The target was hydroxymethylbilane synthase from ginger (Zingiber officinale), an enzyme of tetrapyrrole biosynthesis, and the sequence used may represent only one domain. The binder was a nanobody (VHH).

Target sequence: MNMLYAMHLPVNQANYIASLNHDDTRLAVACERAFLETLDGSCRTPIAGYAHRNADGYCVLQCLVASPDGKRVLETSRRGLYALDDMVAMGQDAGKELLSKAGPGFFDW

Starting nanobody: QVQLVESGGGLVQAGGSLRLSCAASGSSTPVKFRGWYRQAPGKQRELVAAIMLPIGTFYADSVKGRFTLSRDNAKNTVYLQMNSLKPEDTAVYYCNVFDTTQYWGQGTQVTVSS

Folding the sequences together gives this model.
Amino acid sequence: MNMLYAMHLPVNQANYIASLNHDDTRLAVACERAFLETLDGSCRTPIAGYAHRNADGYCVLQCLVASPDGKRVLETSRRGLYALDDMVAMGQDAGKELLSKAGPGFFDW
Amino acid sequence: QVQLVESGGGLVQAGGSLRLSCAASGSSTPVKFRGWYRQAPGKQRELVAAIMLPIGTFYADSVKGRFTLSRDNAKNTVYLQMNSLKPEDTAVYYCNVFDTTQYWGQGTQVTVSS
């Protein structure tokens, strides 16, 4: 749940809610970075990775890489525990899958 | 379960403009990836433009500078403003939402006459 609706709360409650979102965001960024770094060593490729906590408390990672002309799109997703080690592994695994699907030369644009 | 409703397609002369809309309903979680794909007769479906938060916005090279994505989170709706339309933009345009699974709209026809 996005906590944007909390902006009308007292400052102390808003700071607590922002702190909770910050921790989830830190872990989500770690997951996304693990995915991006596994795919993109040095390329300026259109890569999108988005990690968030779903309603059941699990991490959902959504991944997409596209060629600049939009004609080649590779995508995958993962679902797992919302915990740092699991999320880093999830990102790496998703990245390895998309590398395998891309094959040689996909990222030589 | 997500349902997508596309609107805004039609017939327009080259150089004209259209605005496509995609309203999403039925999701209990925020949907942060929204894309527009298009498919012309005899061609493969291609990604045209997408919003993937917080990472950014993608535009295919063929539409950069002419098409603009925007969104209204309160209405759970994304828009594709298409300016300076060309006959090559003629296609069925599909809205796509990617969560743990893909959800597609029914498509809206855009026809650009010369």
């Amino acid at each position: 749940m996005n906590m944007l609706y909390a902006m009308h709360l007292p400052v102390n409650q808003a700071n607590y809610i922002a702190s909770l979102n910050h921790d989830d965001t830190r872990l989500a960024v770690a997951c996304e970075r693990a995915f991006l770094e596994t795919l993109d060593g040095s390329c300026r490729t259109p890569i999108a990775g988005y990690a968030h906590r779903n309603a059941d408390g699990y991490c959902v990672l959504q991944c997409l890489v596209a060629s600049p002309d939009g004609k080649r799109v590779l995508e995958t997703s993962r679902r797992g525990l919302y915990a740092l080690d699991d999320m880093v592994a999830m990102g790496q695994d998703a990245g390895k899958e998309l590398l395998s699907k891309a094959g040689p030369g996909f990222f030589d644009w | 379960q997500v349902q997508l409703v596309e609107s805004g397609g039609g017939l327009v002369q080259a150089g004209g403009s259209l605005r496509l809309s995609c309203a999403a309903s039925g999701s209990s979680t925020p949907v942060k990836f929204r894309g527009w794909y298009r498919q012309a007769p005899g061609k493969q479906r291609e990604l045209v433009a997408a919003i993937m938060l917080p990472i950014g916005t993608f535009y295919a090279d063929s539409v950069k500078g002419r098409f603009t994505l925007s969104r209204d989170n309160a209405k759970n709706t994304v828009y594709l403003q298409m300016n300076s339309l060309k006959p090559e933009d003629t296609a069925v345009y599909y809205c796509n939402v990617f969560d743990t699974t893909q959800y597609w709209g029914q498509g809206t026809q855009v026809t650009v006459s010369s």

The site comprised target strand residues I47 to Y50, H52, Q62 to L64, A66, V73 and E75 to S77, plus loop residues P46 and S67 to K71. Numbering is sequential along each chain, without an antibody numbering scheme.

All structures and binding effects here came from generating and scoring interface models, so nothing was measured. The starting nanobody, which could not be placed confidently on the target, served as the first lead.

## Mutant 1: positions 32 and 98

Mutating K to R at position 32 (CDR1) and F to W at position 98 (CDR3) raised predicted affinity. A pose emerged with binder R32 against target Y50 and binder W98 across target Y50, Q62, C63 and L64. Tryptophan's larger ring plausibly covered these strands better, though the two mutations could not be credited separately. This became the current lead.

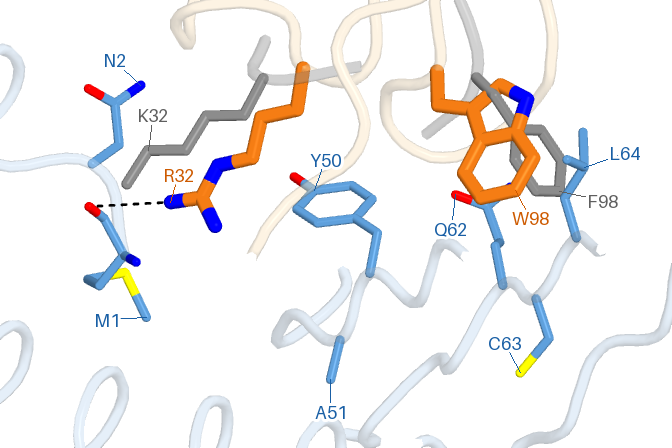
F to W at 98 and K to R at 32 near target Y50, Q62, C63 and L64, with old side chains gray, new ones orange and target residues blue. Only one of the repeated predictions is pictured each time, with dashes for its possible hydrogen bonds; some don't hold up in repeat predictions, and the text doesn't count them.

## Mutant 2: position 28

With S to T at position 28 (CDR1), the design ranked far worse and was dropped. Binder S28 had made no consistent target contact, yet adding a methyl group left no reliable pose. The contacts did not explain this.

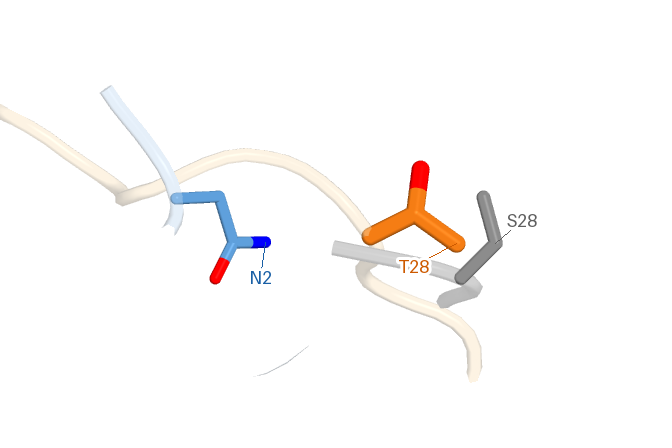
S to T at 28, overlaid on the earlier pose near target N2.

## Mutant 3: position 32

The modelled interaction got stronger with R to N at position 32. The asparagine kept arginine's packing against target Y50 and added a hydrogen bond to it. The pose also shifted, bringing binder framework residue L47 onto target V73. A shorter, neutral side chain may have let the nanobody settle more snugly, and this mutant took over as the current lead.

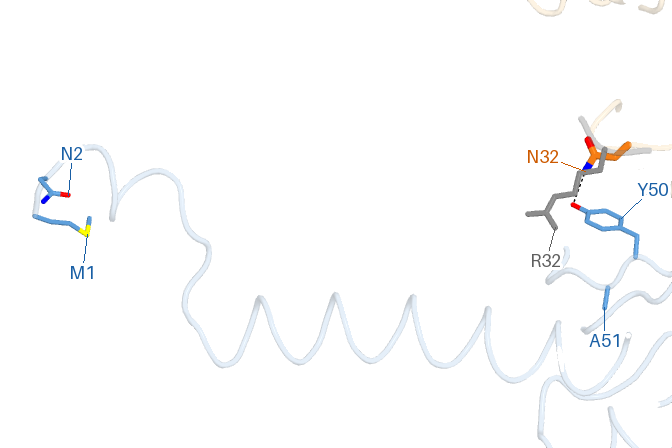
R to N at 32 beside target Y50 and A51.

## Mutant 4: positions 53 and 58

Two CDR2 mutations, L to F at position 53 and F to L at position 58, made predicted affinity fall sharply. In the current lead, binder L53 only grazed target Y50, while binder F58 rested on target P46, A66 and P68. The mutant had no dependable pose and was discarded. Aromatic rings pack well against prolines, so losing F58 was a plausible cause, but extra bulk at 53 could also have hurt.

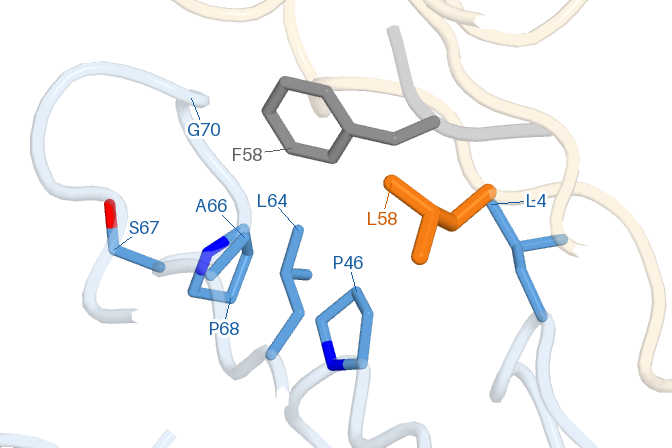
F to L at 58 near target P46, A66 and P68.

## Mutant 5: position 52

M to F at position 52 (CDR2) left predicted affinity essentially unchanged. The ring kept methionine's contact with target A48 and also reached target L64, while binder N32 gained a hydrogen bond to target Q62. Either hydrophobic side chain seemed to suit this spot, and the added contacts brought no clear benefit. The current lead kept M52.

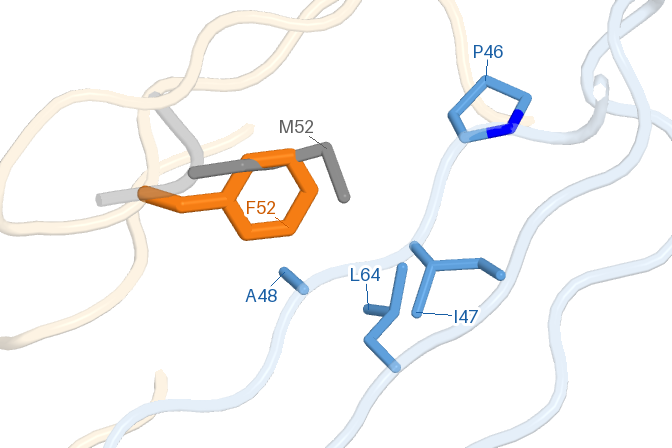
M to F at 52 beside target A48 and L64.

## Mutant 6: positions 32 and 58

Combining N to L at position 32 with F to V at position 58 gave what was expected to be a much weaker binder, with no trustworthy pose. Leucine could not reproduce asparagine's side-chain hydrogen bonding at target Y50, and valine offered less surface for target P46, A66 and P68. Either loss could have been responsible, and neither mutation was kept.

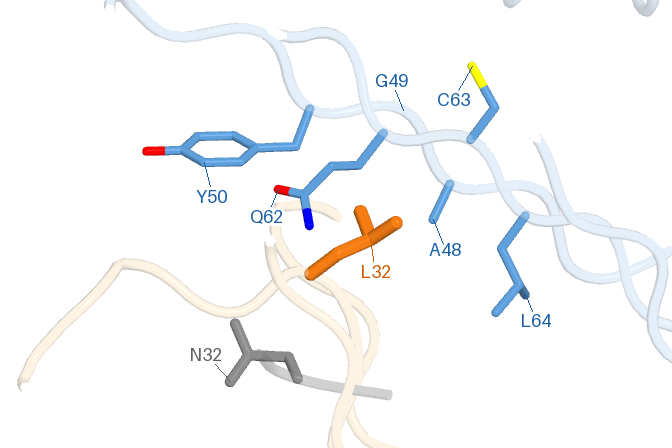
N to L at 32 near target Y50, Q62 and L64.

## Mutant 7: position 99

D to R at position 99 (CDR3) ranked far worse, so the aspartate stayed. Binder D99 had made a backbone hydrogen bond to target Q62, whereas the mutant could not be placed with confidence. A backbone bond need not depend on the side chain, so the cause may have been indirect, perhaps the reversed charge or an altered loop shape.

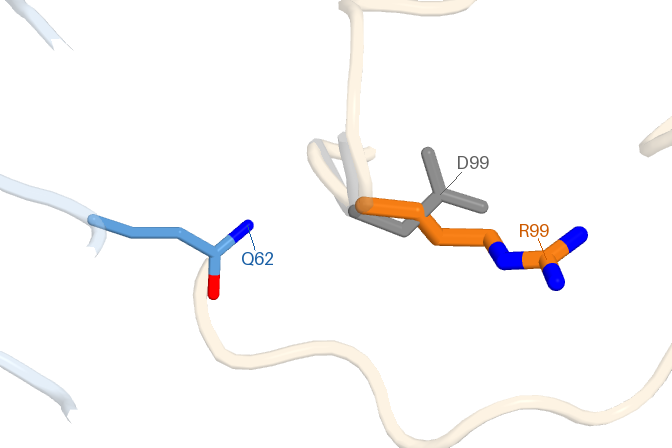
D to R at 99, overlaid on the earlier pose beside target Q62.

## Mutant 8: positions 58 and 102

Predicted affinity fell steeply with F to T at position 58 plus Q to H at position 102 (CDR3). The pose became uncertain, and the pair was rejected. Threonine put a small polar group where a ring had covered target P46, A66 and P68, and histidine may have been unable to match glutamine's hydrogen bond to target E75. Suspicion again fell on losing F58, though it had never been replaced alone.

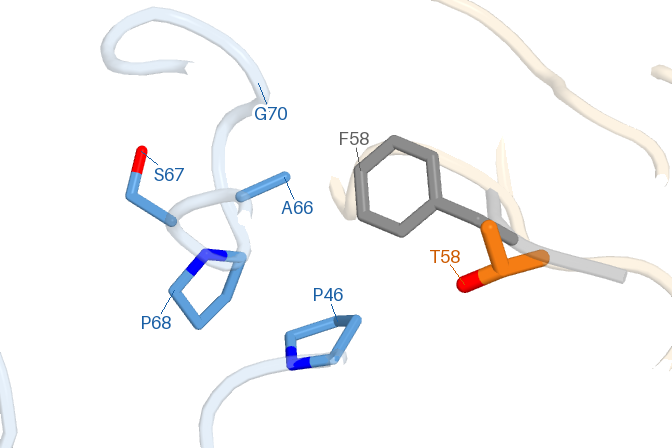
F to T at 58, overlaid on the earlier pose near target P46, A66 and P68.

## Mutant 9: positions 98 and 99

W to I at position 98 together with D to N at position 99 was expected to reduce affinity greatly. Binder W98 had spanned target Q62, C63, L64, E75 and T76, and both it and D99 had made backbone hydrogen bonds to Q62. The mutant had no convincing pose and was set aside. Isoleucine probably could not cover such a wide patch, although the lost charge at 99 may have mattered too.

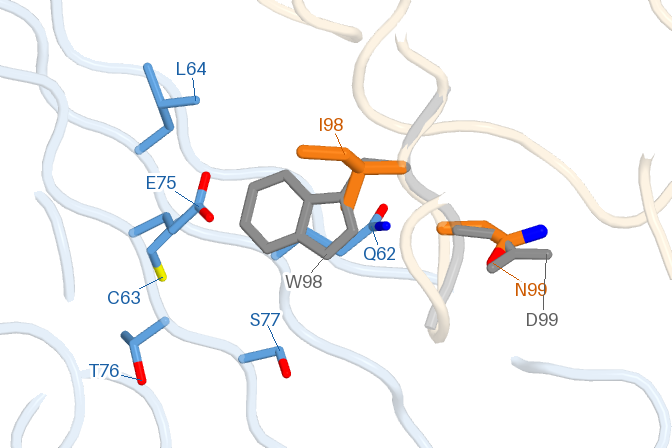
W to I at 98 and D to N at 99, overlaid on the earlier pose near target Q62, L64 and E75.

## Mutant 10: positions 29 and 52

T to D at position 29 (CDR1), paired with M to F at position 52, ranked better and became the current lead. Where binder M52 had touched only target A48, F52 also reached Y50, Q62 and L64 in a shifted pose. Binder F58 lost target P46, W98 lost C63, and D99 lost its backbone bond to Q62.

Since F52 alone had made little difference, D29 apparently contributed, by itself or in combination. Neither threonine nor aspartate at 29 held a stable target contact, so any effect was probably indirect.

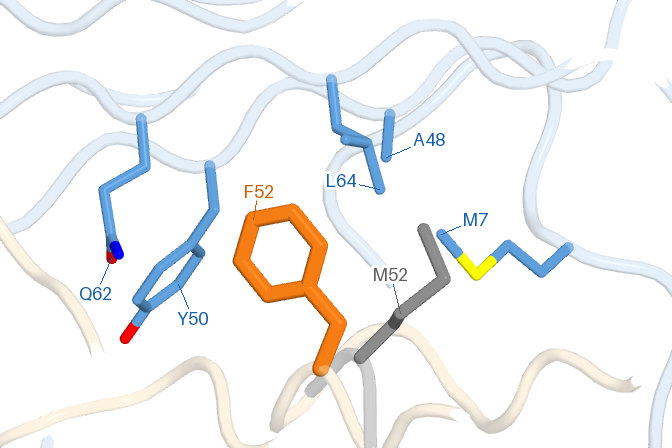
M to F at 52 near target A48, Y50, Q62 and L64, with the old binder overlaid on the new pose.

## Mutant 11: position 55

The modelled interaction got weaker with I to T at position 55 (CDR2). Binder I55 had leaned on target A48, but the smaller, polar threonine found no lasting partner. Binder F52 also lost target Y50 and Q62, and P54 lost Y50. New contacts from binder L53, F58 and W98 apparently did not compensate, and I55 was retained.

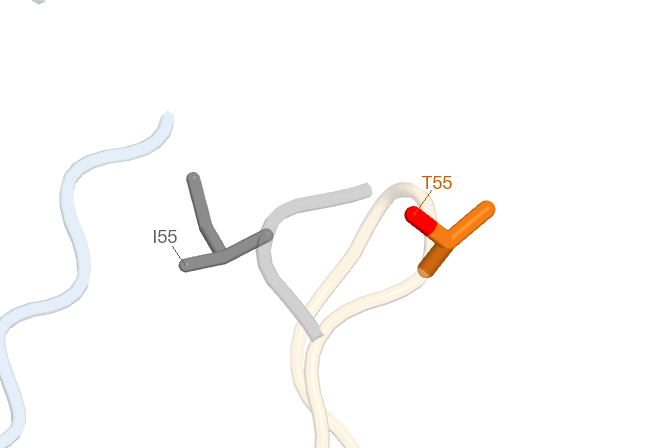
I to T at 55, with the old binder overlaid on the new pose and no target residue close enough to draw.

## Mutant 12: position 102

Q to R at position 102 lowered predicted affinity. Glutamine's hydrogen bond to target E75 became a salt bridge, but binder F52 lost target L64, and F58 traded P68 for P46. Binder W98 regained target C63 and D99 its bond to Q62. Salt bridges often barely repay the cost of shedding water, and the longer arginine may have disturbed packing elsewhere. The current lead kept Q102.

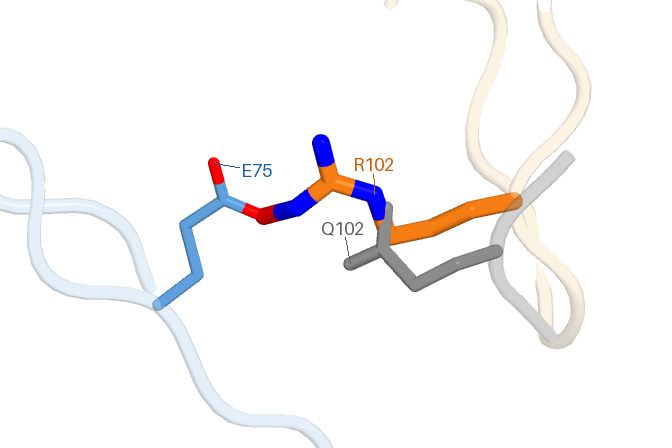
Q to R at 102 beside target E75.

## Mutant 13: position 54

P to Y at position 54 (CDR2) produced what was expected to be a weaker binder. Proline had packed against target Y50, whereas tyrosine made no persistent contact. The pose moved and binder F52 lost target Y50 and Q62, although W98 recovered C63 and D99 its bond to Q62. Proline's rigidity may have helped shape CDR2 against the strands, and it stayed.

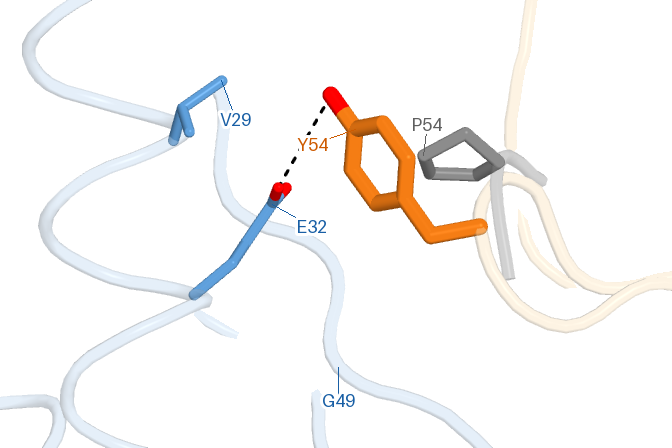
P to Y at 54 near target V29, E32 and G49, with the old binder overlaid on the new pose.

## Mutant 14: position 32

Predicted affinity rose with N to F at position 32. Binder N32 had by then only packed on target Y50, while F32 spread across A48, Y50, Q62, C63 and L64. In the shifted pose, binder F52 gave up Y50, Q62 and L64, P30 reached target H52, L53 met Y50, and F58 returned to P46. A flat, hydrophobic ring seemed to fit this strand surface better from position 32 than from 52. This became the current lead.

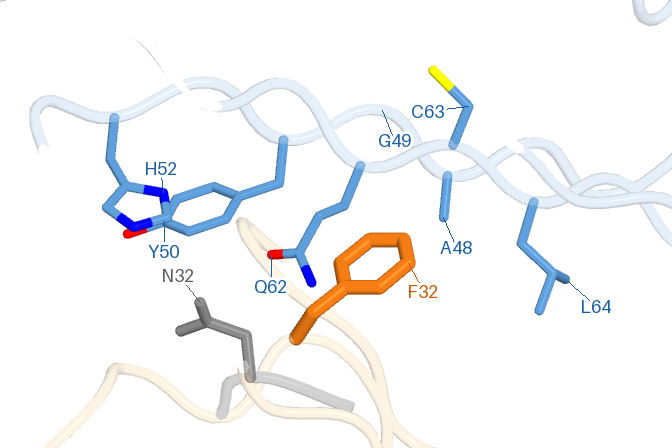
N to F at 32 among target A48, Y50, Q62, C63 and L64.

## Mutant 15: positions 52 and 98

F to E at position 52 with W to F at position 98 ranked far worse and was not kept. Binder F52 had covered target A48, and W98 had lain on Q62, L64 and E75, but the mutant had no credible pose. A charge beside nonpolar A48 and a smaller ring at 98 were both plausible penalties that could not be separated.

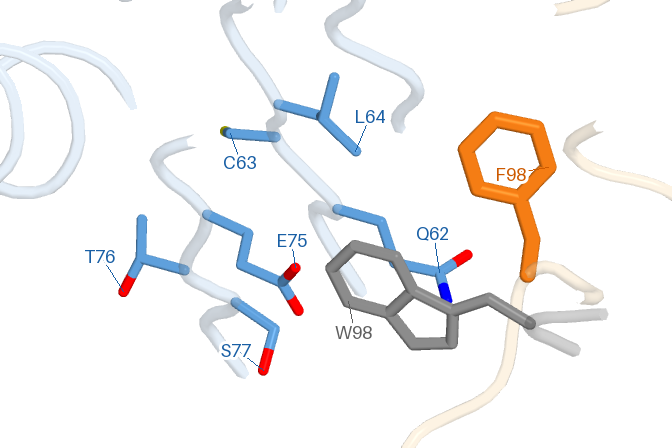
W to F at 98, overlaid on the earlier pose near target Q62, L64 and E75.

## Mutant 16: position 32

F to R at position 32 was expected to reduce affinity substantially. Arginine kept only target Y50, giving up A48, Q62, C63 and L64, while binder W98 picked up C63. The flexible, charged side chain seemed a poor substitute for a ring on this patch, so F32 remained.

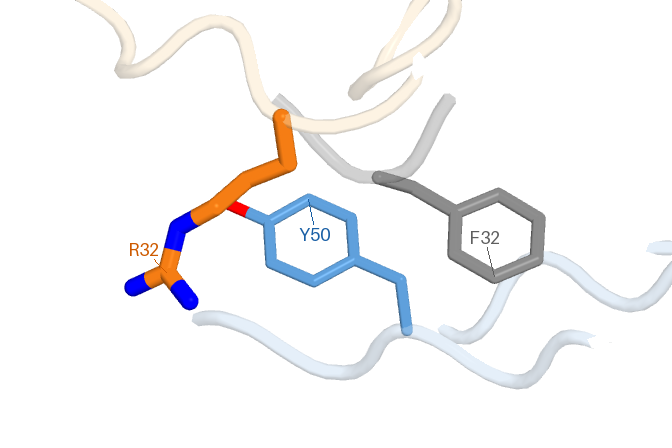
F to R at 32 beside target Y50, with the old binder overlaid on the new pose.

## The resulting design

Mutant 14 was the best overall, ranking far better than the start, with a moderately confident predicted interface. It carried T to D at position 29, K to F at position 32, M to F at position 52 and F to W at position 98.

Final sequence: QVQLVESGGGLVQAGGSLRLSCAASGSSDPVFFRGWYRQAPGKQRELVAAIFLPIGTFYADSVKGRFTLSRDNAKNTVYLQMNSLKPEDTAVYYCNVWDTTQYWGQGTQVTVSS

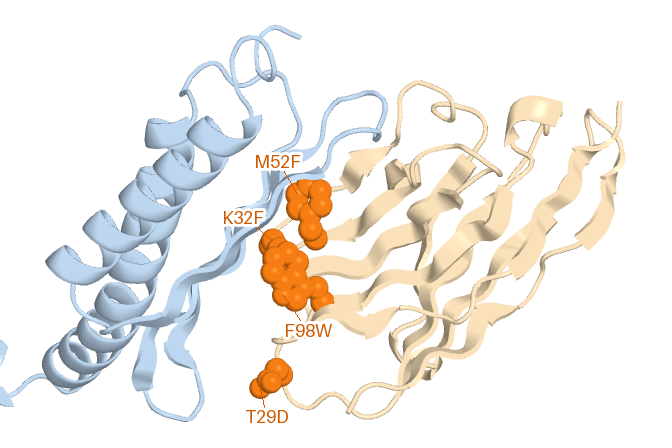
The final complex, with the target pale blue, the binder pale orange and side chains that differ from the start as orange spheres.

The predictions favored aromatic coverage of the target's strands. The clearest case was binder F32 on target A48, Y50, Q62, C63 and L64. Binder W98 lay on Q62, L64 and E75, and F58 on P46, A66, P68 and G70, though the evidence for both came from double mutants.

Around these, the models favored a hydrophobic residue at binder position 52 against target A48, proline at 54 against Y50, isoleucine at 55, aspartate at 99 and neutral glutamine at 102 for hydrogen bonding to E75. Binder framework residues L47 and D61 added backbone hydrogen bonds to target G70 and P68, respectively, but were never varied. Binder S28 and D29 appeared worth keeping despite lacking direct contacts.

The changes to avoid, according to the predictions, were arginine at binder positions 32, 99 or 102, threonine at 28 or 55, tyrosine at 54 and, less certainly, a charge at 52 or smaller side chains at 58 and 98.